# Nanobody substitutions against a DUF3791 protein

Target, a bacterial DUF3791 domain-containing protein: MVQESFEFVVYMIHACANKWNRLPSFVYRKLAESGCIQKFLVPNYEILHTQSTDFVVSDIEEYLNVRKVAI

Starting nanobody, numbered sequentially along its chain: QLQLVESGGGLVQAGGSMRLSCAASGSFGFSVMGWHRQAPGKQRELVAAIVRRSTKYDDSVKGRFTISRDNTKNTVYLQMNSLKVEDTAVYYCARLGGYRSPIDYWGQGTQVTVSS

The two are predicted to dock like this:
């Protein structure tokens, strides 16, 4: 569980980085500081990892948007 | 403090359909909302969960039950089709801290009785 959720988070960081044309380190910082990793991705791994990558990227974007986090 | 109020339960014949509603006093945001049920003499069990647009179901209800939500009404639904006598239970709406996390808030429950 913990290892699979970590791998899922790394996968999603790179997916966002590719879509946003940003470095993975920039994406990691934004997701970590906003709480997206610890409050959304990790606790909901079992539901989220079965969805398409674009589906979860869209949820991450909205998570950041409602918190006014600039990408 | 979040308040959850279930409605829509009642008596239904086997093979029938029923829709449960769970109205919340505030926004769901990125929280997991779930329906649980407790049959007589059994422990409460998770039936379906939803976070954003993502859903997951217990194997016993896959293909028959659908969880959904309406963000404008702060309401979660459970559409139950092809009901069986074994679906008889008190159904509870809940907010979870995460899919397998402890329950943050419970509703009062609504009785669903499926007669043969």
């Amino acid at each position: 569980m913990v290892q699979e959720s970590f791998e899922f988070v790394v996968y999603m960081i790179h997916a966002c980085a590719n879509k946003w044309n940003r470095l993975p380190s920039f994406v990691y910082r934004k997701l970590a500081e906003s709480g997206c990793i610890q409050k959304f991705l990790v606790p909901n791994y079992e539901i989220l990892h079965t969805q398409s990558t674009d589906f979860v990227v869209s949820d991450i974007e909205e998570y950041l948007n409602v918190r006014k986090v600039a990408i | 403090q979040l308040q959850l109020v279930e409605s829509g339960g009642g008596l239904v014949q086997a093979g029938g359909s029923m829709r449960l509603s769970c109205a919340a006093s505030g926004s769901f945001g990125f929280s997991v909302m779930g329906w649980h049920r407790q049959a007589p003499g059994k422990q409460r069990e998770l039936v379906a969960a939803i976070v954003r647009r993502s859903t997951k179901y217990d194997d016993s209800v896959k293909g028959r039950f659908t969880i959904s939500r309406d963000n404008t009404k702060n309401t979660v639904y459970l559409q139950m089709n092809s009901l069986k006598v074994e679906d008889t239970a008190v159904y509870y709406c809940a907010r979870l801290g995460g899919y397998r996390s402890p329950i943050d808030y419970w509703g009062q429950g609504t009785q669903v009785t499926v007669s043969s």

Every structure and every effect on binding described here is predicted by computation rather than measured.

## The CDR loops and target residues 40 to 63

What happens when the binder takes G98N in CDR3? The candidate comes out behind in the prediction, so the starting design remains the current lead. G98 only grazes target P43 and N44, and with asparagine there is no reliable model of the complex. Glycine's small size or flexibility may matter in this particular sequence, but such faint contacts do not establish a cause.

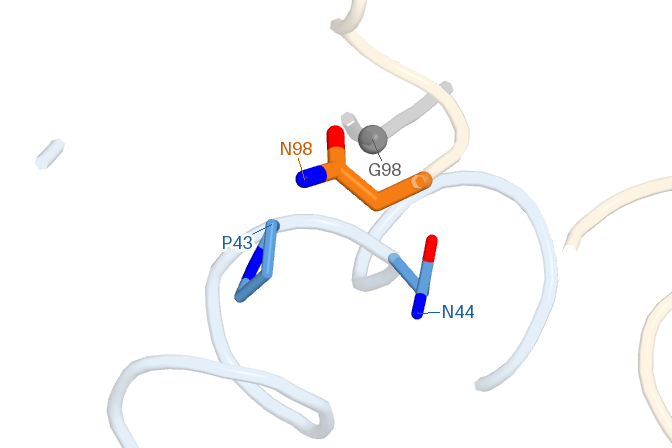
G98N beside target P43 and N44, with the old side chain in gray, the new one in orange and target residues in blue. Dashes in these pictures mark polar contacts in a single prediction; some don't hold up in repeat predictions, and the text doesn't count them.

How does S54Y in CDR2 fare? It comes out about level with the current lead and is not kept. Serine rests against target Q51. Tyrosine extends across target I47, L48, Q51, F55 and D59, forming hydrogen bonds to D59 and the backbone of F55. Meanwhile binder V51 loses contact with target F40 and N44, which may cancel the benefit.

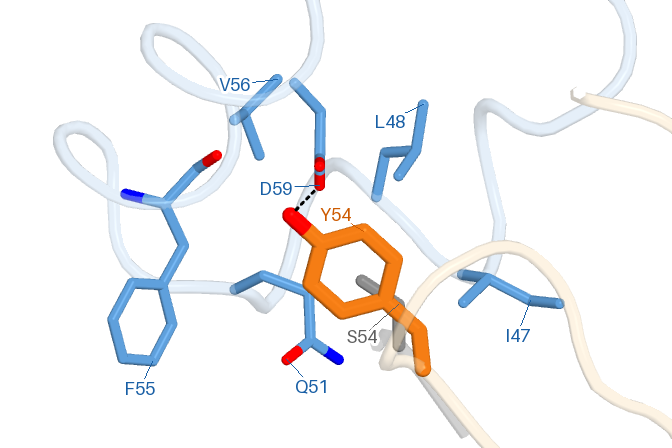
S54Y among target I47, L48, Q51, F55 and D59.

What does R53H do, one position earlier in CDR2? The prediction puts it behind. R53 lies against target F55, hydrogen-bonds to target S58 and forms a salt bridge with target D59, whereas the histidine variant cannot be placed with confidence. Histidine is shorter and mostly uncharged, so it probably cannot engage this acidic part of the helix as arginine does.

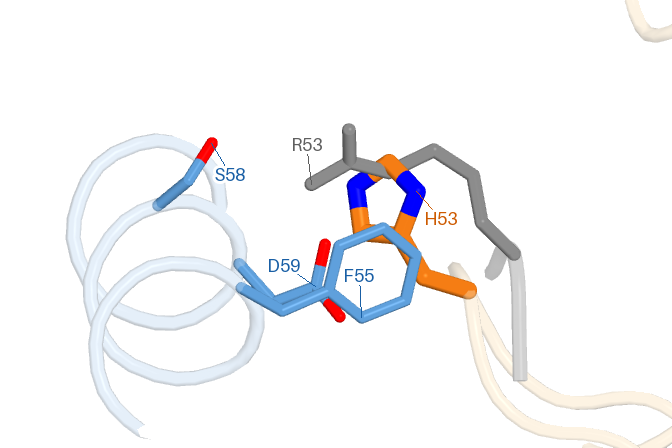
R53H overlaid on the earlier design's pose, with target F55, S58 and D59.

Where does V32F in CDR1 leave the design? It lands far behind the current lead. Valine makes only marginal contact with target N44 and I47, and phenylalanine yields no dependable bound structure. The likely difficulty is that the space holds a small side chain but not an aromatic ring.

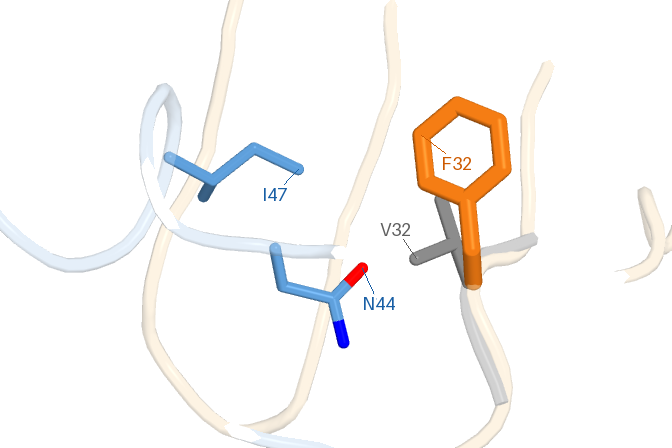
V32F on the earlier design's pose, near target N44 and I47.

What follows from Y99R in CDR3? This candidate falls far behind in the prediction. The backbone of Y99 hydrogen-bonds to target N44 and the backbone of target P43, and the residue nestles against target E46 and I47. With arginine, no convincing complex emerges. A flexible, charged chain may be a poor replacement for a flat ring on this surface, even with an acidic residue nearby.

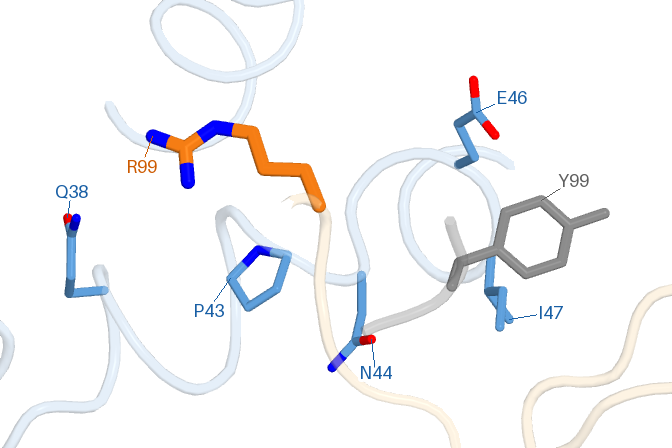
Y99R on the earlier design's pose, with target P43, N44, E46 and I47.

How does the binder respond to F30I in CDR1? It comes out far behind. F30 sits against target F40, E62 and Y63, a partly aromatic patch, while the placement of the isoleucine variant is uncertain. Since isoleucine is also hydrophobic, the ring's reach and flat shape seem to be what count.

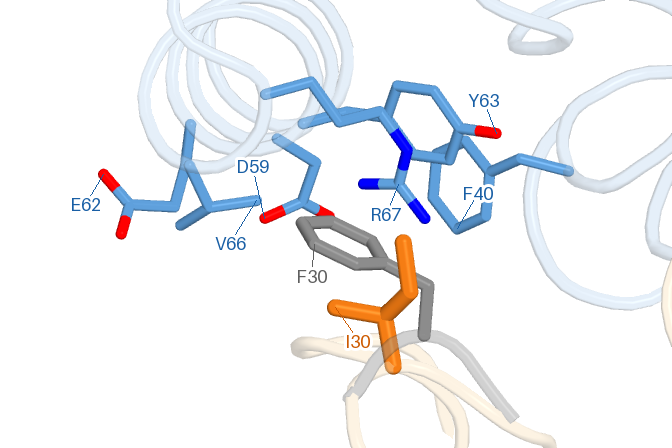
F30I on the earlier design's pose, facing target F40, E62, Y63 and V66.

## The base of CDR3 and the CDR1 contact patch

What is the effect of L96Q, near the start of CDR3? It comes out ahead in the prediction and becomes the current lead. Neither leucine nor glutamine touches the target consistently, and binder V51 loses its contact with target F40. The contacts do not explain the gain, though a polar residue here might influence how the loop sits.

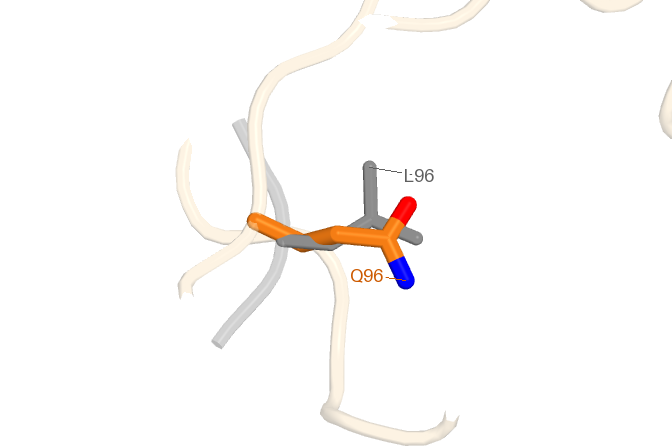
L96Q, with no target residue close enough to be drawn.

With Q96 in place, what does F30V do in CDR1? The candidate finishes far behind. Phenylalanine still meets target F40, E62 and Y63 in the current lead, but valine gives no trustworthy arrangement of the two proteins. Smaller than isoleucine, it presumably also fails to cover that patch.

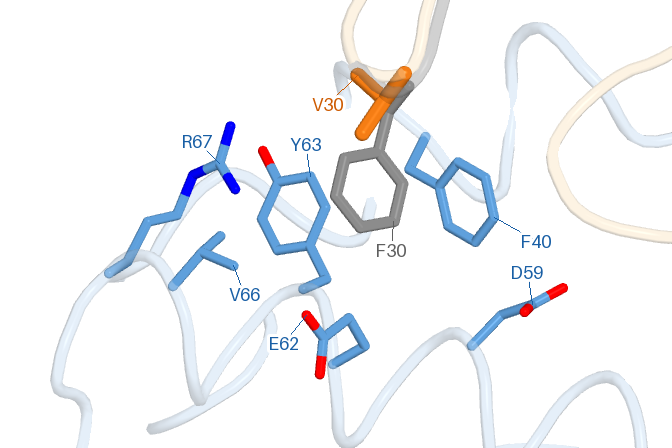
F30V on the earlier design's pose, with target F40, E62, Y63 and V66.

And F30N at the same position? The prediction again places it far behind, with no reliable complex to inspect. A small polar amide offers little to replace the ring's packing against target F40 and Y63. Together, the isoleucine, valine and asparagine results suggest a need for a large aromatic side chain.

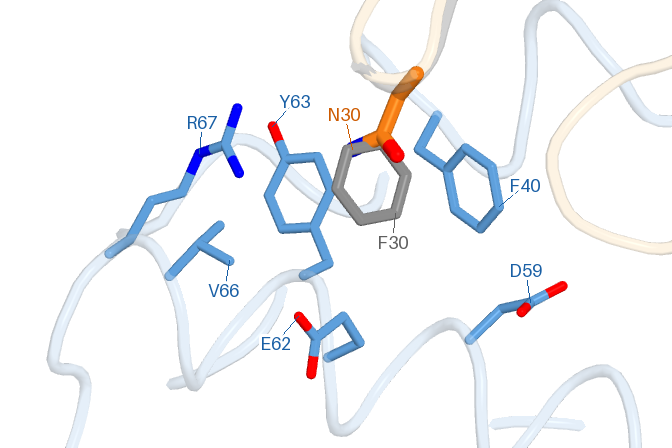
F30N on the earlier design's pose, near target F40, E62, Y63 and V66.

## Along target residues 42 to 51

How does T55P in CDR2 compare with the current lead? It comes out far behind. Threonine only brushes target I47 and Q51, yet the proline variant has no well-defined position on the target. Proline restricts the backbone and removes its amide hydrogen, so it may distort the segment that holds the neighbouring contact residues.

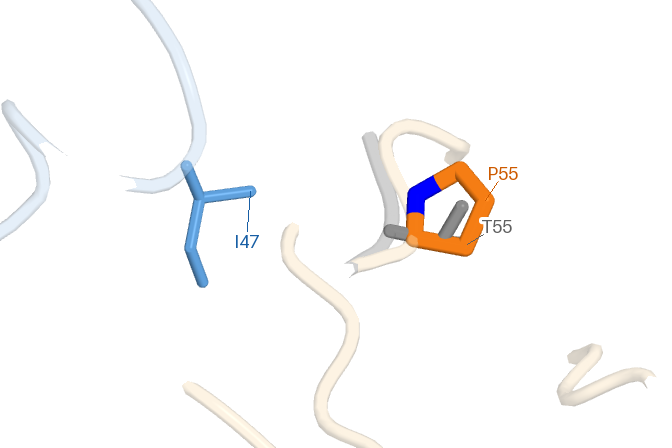
T55P on the earlier design's pose, beside target I47.

What does G98N do in a CDR3 that carries Q96? This time it comes out ahead, and the current lead now includes both substitutions. Where glycine skims target P43 and N44, asparagine settles against P43, and binder R100 gains a hydrogen bond to the backbone of target V42. In exchange, binder V51 loses contact with target N44, and binder R52 loses a salt bridge to target D59.

The same substitution falls behind with L96, so its value depends on its neighbour. Perhaps Q96 lets the loop adopt a shape that accommodates asparagine.

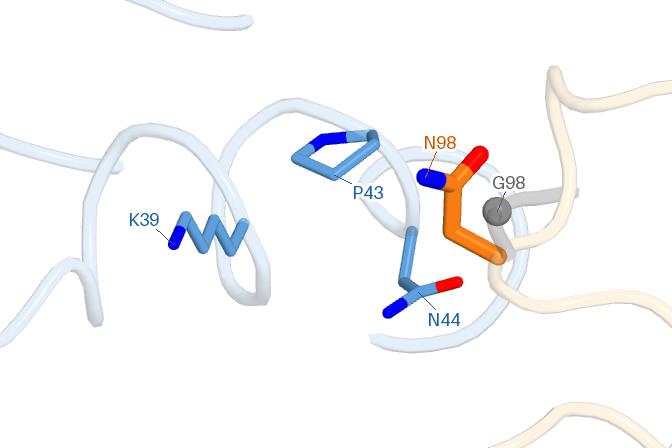
G98N with target K39, P43 and N44.

What comes of K56G in CDR2? The design drops far behind in the prediction. Lysine lies along target E46 and I47, where its long carbon chain and positive tip suit a mixed hydrophobic and acidic surface. The glycine variant cannot be positioned reliably, plausibly because it both removes that side chain and loosens the backbone.

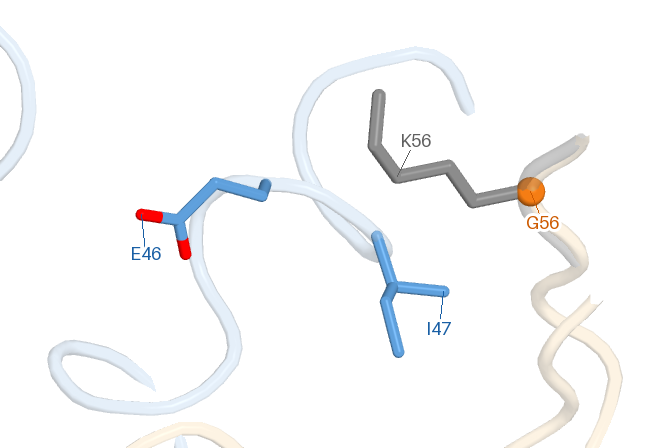
K56G on the earlier design's pose, with target E46 and I47.

## CDR2 and the helix around target D59

How does R52L in CDR2 turn out? It moves ahead in the prediction and joins Q96 and N98 in the current lead. Arginine contacts target F40 and D59; leucine keeps both and adds target E62. Binder V51 regains target F40 and N44, while binder F30 shifts from target F40 and E62 to V66. Binder R53 gives up its hydrogen bond to target S58. A compact hydrophobic side chain appears to suit the space beside target F40, and it may also help its neighbours fit.

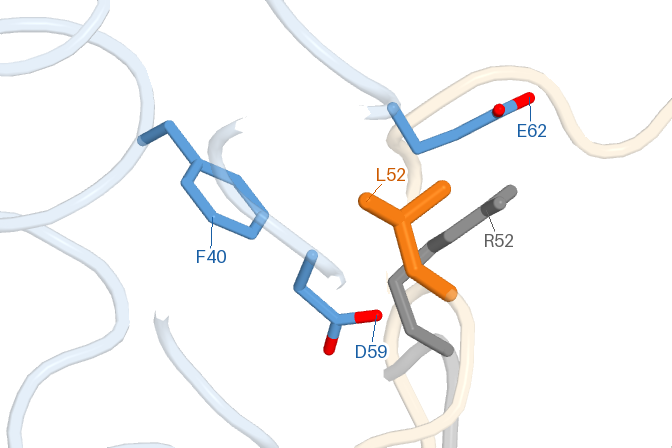
R52L among target F40, D59 and E62.

What about L52Y at that same site? It comes out behind, so leucine stays. Tyrosine retains target D59 and E62 but loses F40, and binder F30 moves back from target V66 to F40 and E62. Backbone hydrogen bonds also disappear between binder S54 and target D59, and between binder T55 and target T50. The rigid ring may be nudging CDR2 out of position.

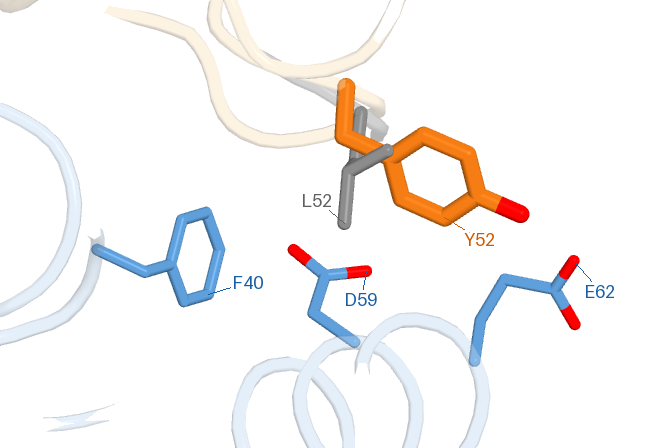
L52Y with target F40, D59 and E62.

Where does S54N in CDR2 rank? The prediction leaves it far behind. In the current lead, serine touches target Q51 and hydrogen-bonds to target D59 through both backbone and side chain. Asparagine keeps the Q51 contact and a bond to D59, and adds target L48, but the backbone bond is gone. Binder V51 also loses target F40 and N44, and binder R53 loses target F55.

Size alone is an unlikely explanation, since the larger tyrosine comes out level in the starting design. Both replacements disturb neighbouring contacts, and tyrosine's broader packing may compensate better, although the two are tested in different sequences.

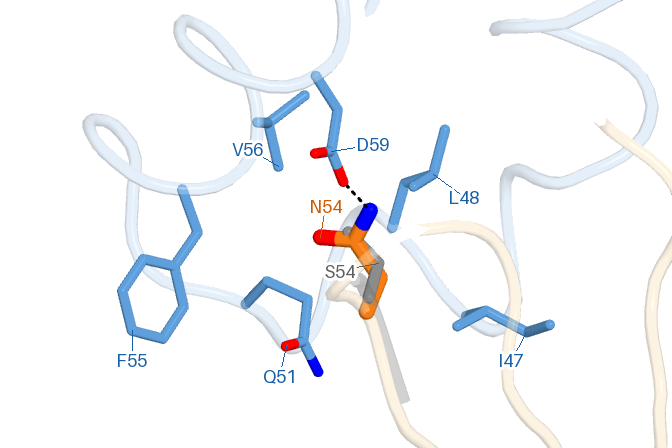
S54N among target I47, L48, Q51, F55 and D59.

## CDR3 and target residues 43 to 47

What does Y99Q in CDR3 bring? It comes out far behind the current lead. Glutamine keeps tyrosine's backbone bond to target N44 and its contacts with target E46 and I47, and it adds hydrogen bonds to the backbones of those two. However, the backbone pairing with target P43 is lost. Binder R100 picks up contact with target V42 but loses its hydrogen bond to target S5, along with its packing and salt bridge at target E46. Taken with Y99R, this suggests that the ring helps hold CDR3 in place in a way flexible polar chains do not.

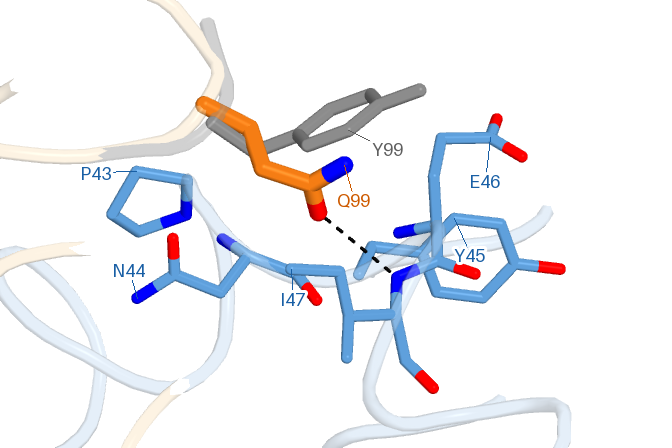
Y99Q beside target P43, N44, Y45, E46 and I47.

## The whole interface

The best design in the series carries R52L, L96Q and G98N, and it comes out far ahead of the start, with a confidently predicted interface.

Its sequence: QLQLVESGGGLVQAGGSMRLSCAASGSFGFSVMGWHRQAPGKQRELVAAIVLRSTKYDDSVKGRFTISRDNTKNTVYLQMNSLKVEDTAVYYCARQGNYRSPIDYWGQGTQVTVSS

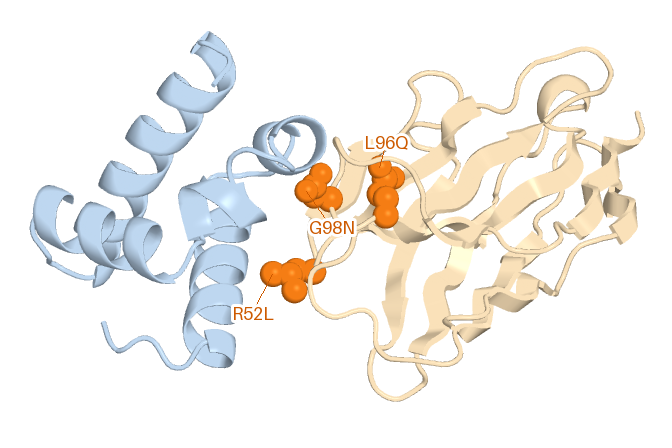
The final complex, with the target in pale blue, the binder in pale orange and the side chains from R52L, L96Q and G98N as orange spheres.

In CDR1, the predictions favor aromatic F30 against target Y63 and V66, and small V32 against target I47. Binder A49 and V51 add further nonpolar packing on target I47.

In CDR2, they favor compact, hydrophobic L52 beside target F40, followed by positively charged R53 and small, polar S54, both engaging target D59. The backbone of binder T55 hydrogen-bonds to target T50 and Q51, and the long side chain of binder K56 covers target E46 and I47.

In CDR3, they favor aromatic Y99 over target E46 and I47, with its backbone bonded to target P43 and N44, and R100 forming a salt bridge to target E46. Polar Q96 helps without steady contact, and N98 helps when Q96 accompanies it.

The predictions argue against replacing the binder's rings at 30 and 99 with nonaromatic side chains, or introducing rings at 32 and 52. They also disfavor histidine at 53, asparagine at 54, proline at 55 and glycine at 56.